Client: A methionine on one of the target's strands lies beneath both CDR2 and CDR3 of my nanobody. The target is a DUF4382 domain-containing protein from Runella: MKKKVIYWFLITLLFNSSCHKNEKLDLVALSNQATLLKDGDATVQIFINHRDFFVPGLPFNTQVRVLPQSFKVSLMDSAKSNIEIELIKNNWNKTTPISFTLTNTTLGNPMVDQVIFMAGKLINEASQIGEGYILAEGKIEIKELTKARILIELEGNLTKPGTATIPENYVPIQGAIIIKRPKFTPDSSKDLILSLK

The starting nanobody is: QVQLVESGGGSVQPGESLRLSCQASGRIDDLASVAWYRQAPGKQRELVARIFVNGAIRYGDSAWGRFTISRDNTRNTVYLQMTSLNVEDTAVYYCNGAHPPGWWRSDPESYWGRGTQVTVSS

Consultant: That is Met118, which joins Ile116 and Ile134 in a hydrophobic patch. Numbering is sequential along each chain, with no antibody scheme. Every structure and outcome here is computed, not measured. Each round is compared with the template, the best design so far.

Client: Is binding worse or better with Ala56Trp/Ser106Pro?

Consultant: Much worse, as predicted, with no reliable pose. The binder's Ala56 lies against target Ile116, while Ser106 has no stable contact. Tryptophan may crowd the patch, or proline may distort CDR3.

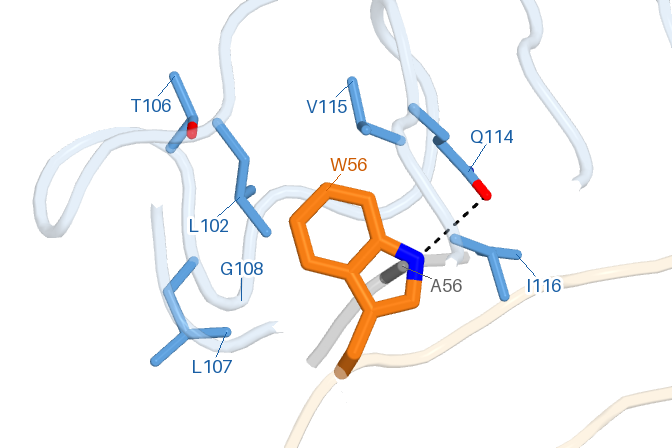
Ala56Trp near target Leu107, Gln114 and Ile116, with the old side chain gray, the new one orange and target residues blue. Each close-up shows one of several predicted models, with close polar atoms joined by dashes; some don't hold up in repeat predictions, and the text doesn't count them.

Client: Claim: Asp30Met/Asn54Tyr binds about as well as the template. True or false?

Consultant: False; predicted binding is far weaker, and the pose is uncertain. Asp30 only grazes target Pro161, but Asn54 rests on Ile134 and hydrogen-bonds to the Leu135 backbone, making its loss the likelier cause.

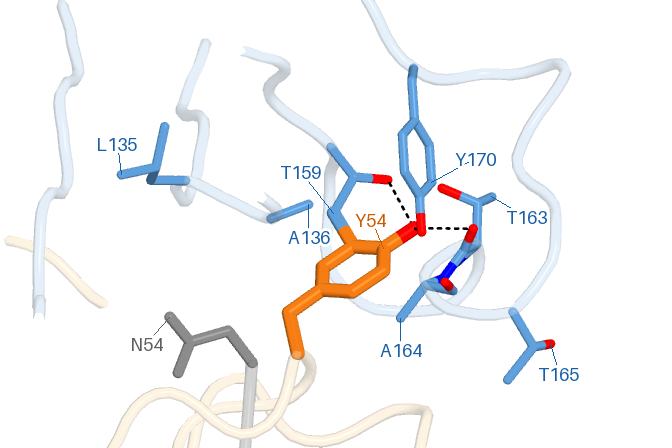
Asn54Tyr near target Leu135, Ala136 and Ala164.

Client: Quick check on Trp103Thr/Arg105Tyr: gain, loss or wash?

Consultant: A predicted wash, so the template stays. Trp103 covers target Gly132, whereas threonine just brushes Gly130. Tyr105 reaches Lys80, Leu122 and Gln128, where arginine hardly touches, perhaps compensating.

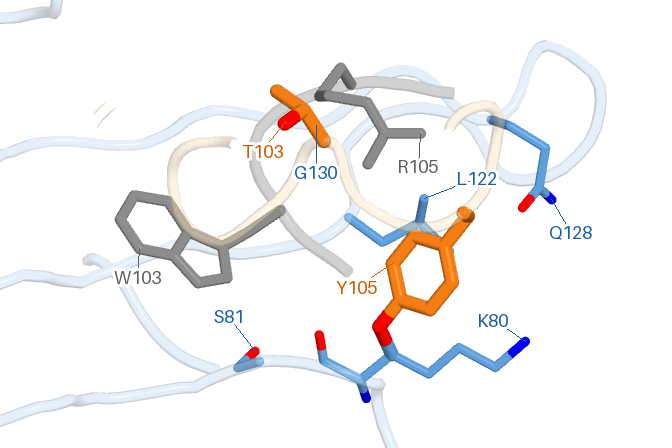
Trp103Thr/Arg105Tyr near target Lys80, Leu122, Gln128 and Gly130.

Client: Is Trp103Gln/Trp104Gly tolerated without loss of affinity?

Consultant: No, predicted affinity falls, and no dependable pose emerges. Trp104 has no steady partner, but Trp103's ring leaves target Gly132, this time possibly with nothing to make up for it.

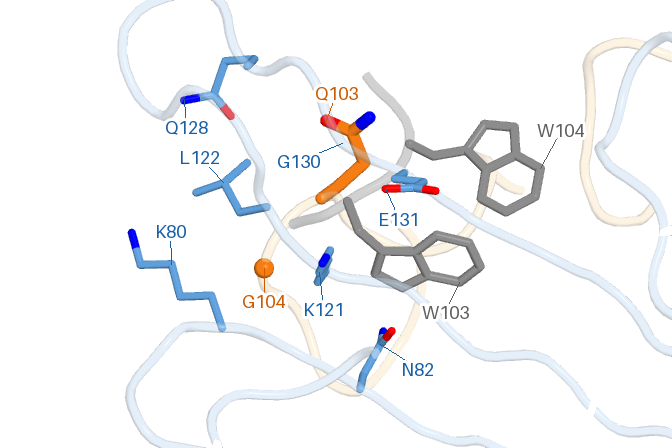
Trp103Gln/Trp104Gly near target Lys80, Leu122 and Gln128.

Client: Worse or better with Pro100Phe/Trp104Gly?

Consultant: Better in the prediction, and this becomes the template. Pro100 touches target Met118; phenylalanine reaches Gly132 and Pro161, while Gly104 skims Lys80. A larger hydrophobic side chain plausibly fills that corner, though the credit belongs to the pair.

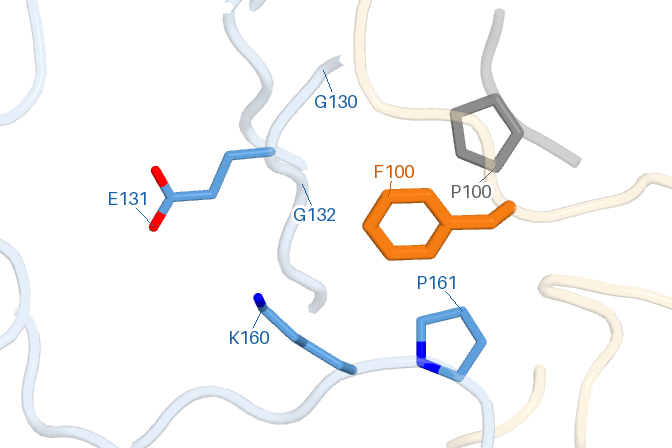
Pro100Phe near target Gly132 and Pro161.

Client: Arg58Asn and the template bind about equally. True or false?

Consultant: False; the variant is predicted to bind better and is carried forward. Arg58 forms a salt bridge with target Glu86 but sits near the like-charged Arg65. Neutral asparagine hydrogen-bonds to Glu86 and touches Ile88, probably avoiding that repulsion. The binder's Gly55 also gains a backbone bond to Gly108.

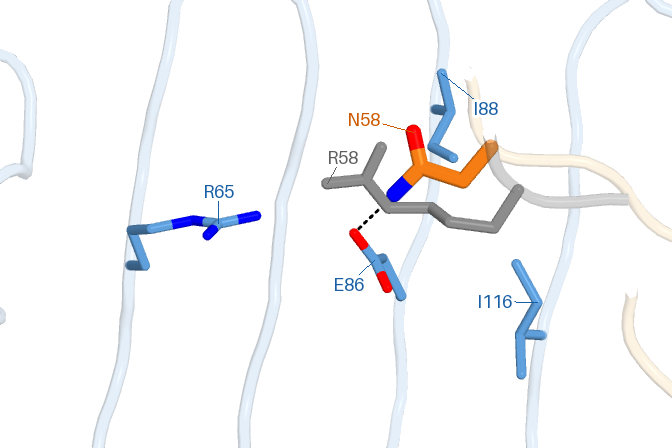
Arg58Asn near target Arg65, Glu86 and Ile88.

Client: Ile57Thr/Pro101Gly: gain, loss or wash?

Consultant: A large predicted loss. Threonine keeps Ile57's backbone bond to target Gln114 but gives up its contact with Gly108. Pro101 nestles against Asn82, Glu84 and Met118, whereas glycine scarcely reaches Asn82.

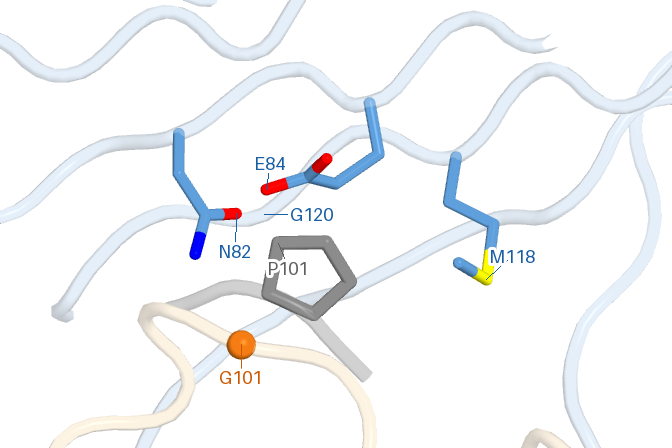
Pro101Gly near target Asn82, Glu84 and Met118.

Client: Is Pro101Gly tolerated alone?

Consultant: No, computed affinity drops sharply, so this replacement suffices for such a loss. Glycine makes a backbone bond to target Asn82, but neighbouring Gly102 loses its own. Proline's ring probably both covers the surface and stiffens CDR3.

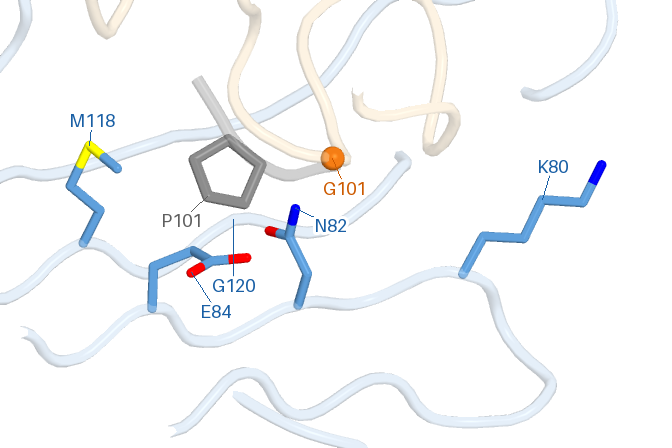
Pro101Gly near target Lys80, Asn82, Glu84 and Met118.

Client: Is binding worse or better with Phe52Gly/Ile57Asn?

Consultant: Far worse by prediction, with no trustworthy pose. Phe52 spans target Ile116 and Met118, so glycine would leave a hydrophobic gap. Removing Ile57 from beside Gly108 may contribute too.

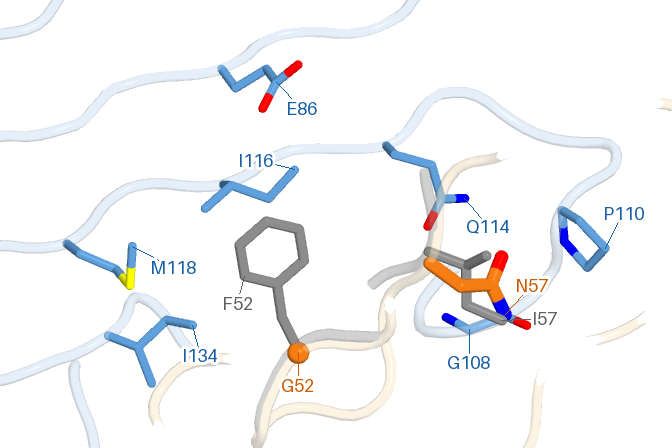
Phe52Gly/Ile57Asn near target Gly108, Gln114, Ile116 and Met118.

Client: Claim: Tyr59Gly/Ser106Gly roughly matches the template. True or false?

Consultant: True in the model, and the template is retained. Tyr59's contact with target Pro110 disappears, and position 106 still just grazes Gln128. Elsewhere, Asp30 gains a bond to the Gly162 backbone while CDR3 loses contacts with Asn82 and Glu84. Both replaced side chains seem peripheral.

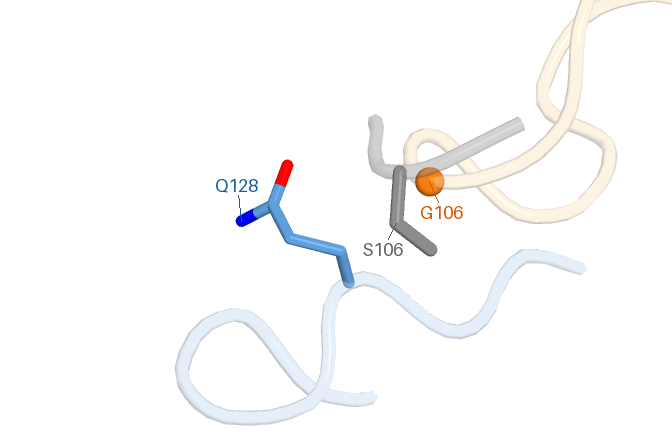
Ser106Gly near target Gln128.

Client: Asn54Tyr by itself: gain, loss or wash?

Consultant: A heavy predicted loss, leaving the pose unresolved. Asn54 fits against target Leu107 and Ile134 while bonding to the Leu135 backbone. Tyrosine is probably too large to reproduce that arrangement, which could also account for the Asp30Met/Asn54Tyr result.

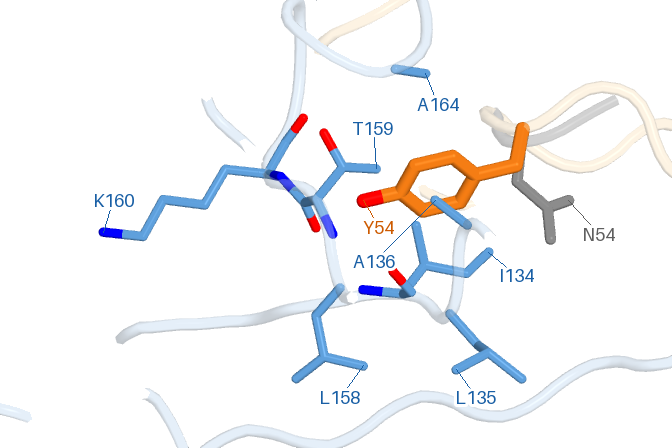
Asn54Tyr near target Ile134, Leu135 and Ala136.

Client: Is Asn54Met/Gly55Val tolerated?

Consultant: No, expected affinity falls steeply, without a credible pose. Methionine lacks the amide that bonds to target Leu135. Valine may also strain the turn where Gly55 bonds to the Gly108 backbone; the effects cannot be separated.

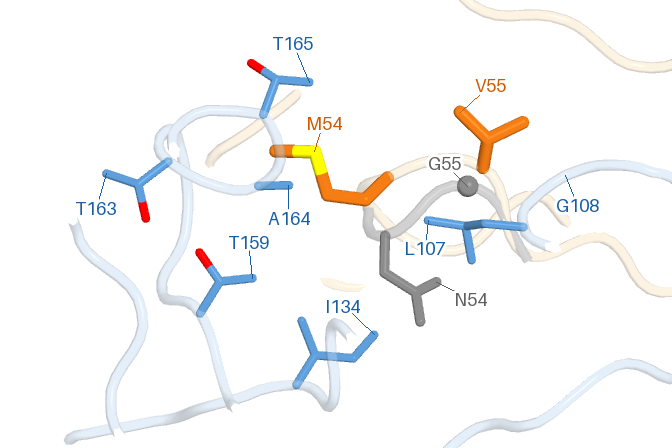
Asn54Met/Gly55Val near target Leu107, Gly108 and Ile134.

Client: Worse or better with Phe52Trp?

Consultant: Worse, the model says. Tryptophan still covers target Ile116 and Met118, but the binder's Asn58 loses Glu86 and Ile88, and Pro101 loses Glu84. The larger ring may push its neighbours away from the target.

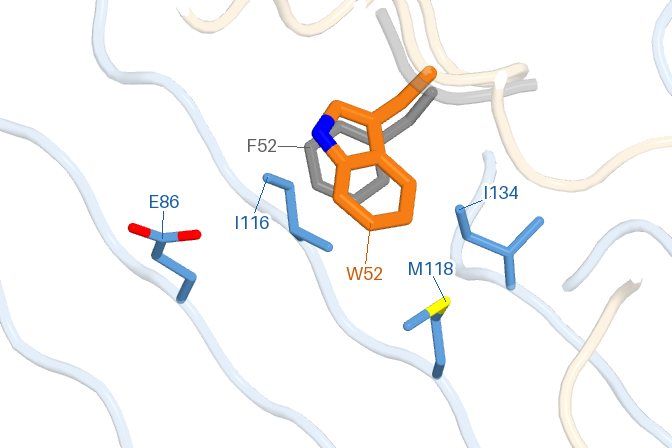
Phe52Trp near target Glu86, Ile116 and Met118.

Client: Ile57Thr/Phe100Leu binds about like the template. True or false?

Consultant: False; predicted binding improves, and the template takes both replacements. Thr57 keeps the backbone bond to target Gln114 and adds a side-chain bond. Leu100 retains Phe100's contacts with Met118, Tyr133 and Pro161, trading Ile134 for Gly132. The pose shifts: Asn54 gains a bond to the Val115 backbone and Val53 meets Pro161, while contacts with Gly108, Ile88 and Pro110 go. The pair may let CDR2 settle more snugly.

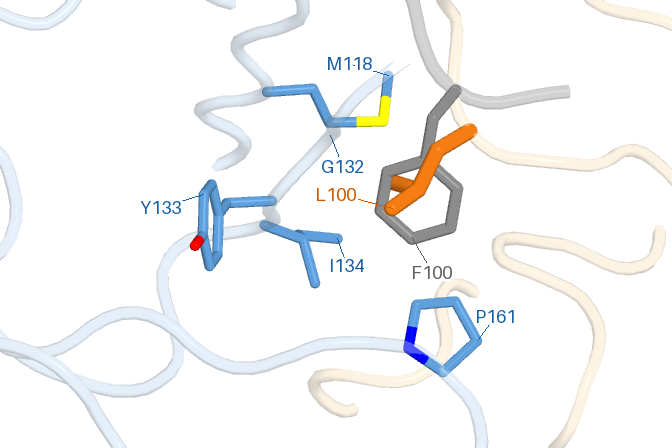
Phe100Leu near target Met118, Gly132, Tyr133 and Pro161.

Client: Quick check on Ala56Val/Ala98Tyr: gain, loss or wash?

Consultant: A large computed loss. Valine adds target Gln114 to alanine's Ile116 contact, and Tyr98 bonds to Glu84 where alanine has no steady partner. But the binder moves, and despite new contacts elsewhere, Asn54 loses its bond to Val115 and Asn58 its bond to Glu86. Added bulk may be displacing CDR2.

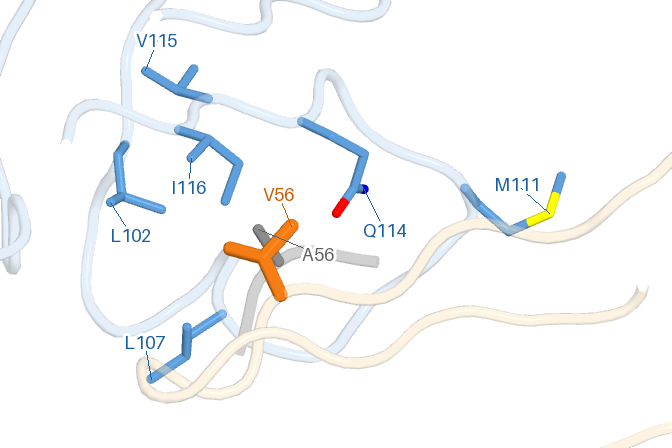
Ala56Val near target Gln114, Val115 and Ile116.

Client: Is Ala56Val/Leu100Phe tolerated without loss of affinity?

Consultant: No, predicted affinity drops greatly. Val56 reaches beyond target Ile116 to Leu102 and Leu107, the pose shifts, and Asn54 again loses Val115. Phe100 leaves leucine's Gly132, Tyr133 and Pro161 corner for a region near Asn82 and Glu84. Since earlier templates accommodate phenylalanine, valine is the stronger suspect, though it is never tried alone.

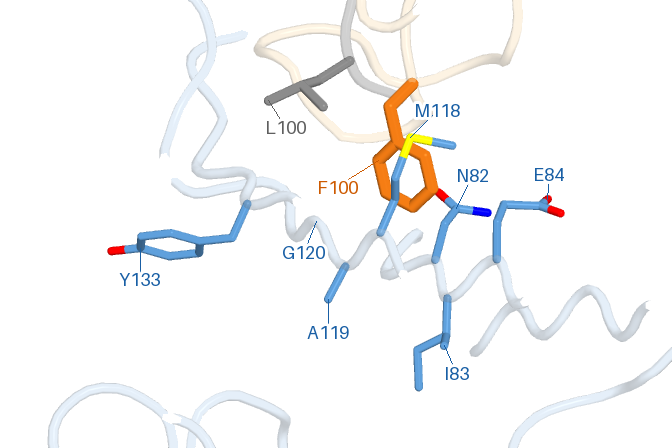
Leu100Phe near target Asn82, Glu84, Met118 and Tyr133.

Client: Which design comes out best overall?

Consultant: The one carrying Ile57Thr/Arg58Asn/Pro100Leu/Trp104Gly. It is predicted to bind far better than the start, with a confidently modelled interface: QVQLVESGGGSVQPGESLRLSCQASGRIDDLASVAWYRQAPGKQRELVARIFVNGATNYGDSAWGRFTISRDNTRNTVYLQMTSLNVEDTAVYYCNGAHLPGWGRSDPESYWGRGTQVTVSS

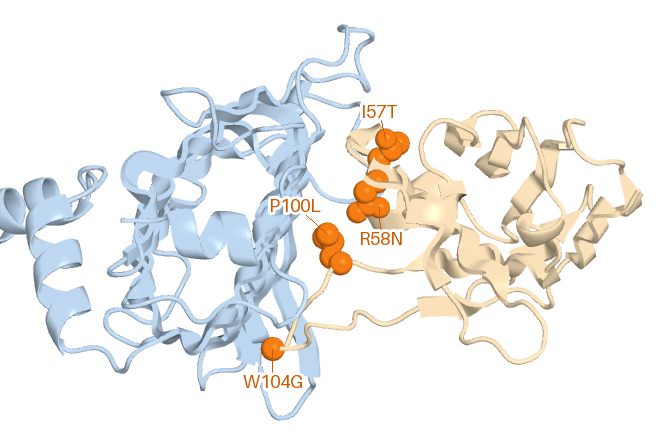
The final complex, with the target pale blue, the binder pale orange and side chains differing from the start as orange spheres.

Client: So what does this target want from a binder?

Consultant: The predictions favor closely fitted hydrophobic cover over the target's Ile116, Met118 and Ile134, extending to Pro161. The binder supplies it through Phe52, Val53, a small Ala56, a medium-sized Leu100 and a rigid Pro101, with Trp103 resting on Leu122 and Gln128 at the edge.

Around that patch, they favor compact, neutral hydrogen-bonding side chains: Asn54 for the Val115 and Leu135 backbone, Thr57 for Gln114, and Asn58 for Glu86. The binder's own backbone adds bonds from Asp29 to Gly162, Gly104 to Lys80 and Arg105 to Asn82.

They disfavor tryptophan at binder position 52, tyrosine at 54, glycine at 101 and arginine at 58, near the target's Arg65. Stripping the ring from 52 or enlarging 56 also looks risky, although the evidence there comes from paired replacements. Positions 59 and 106 appear more forgiving.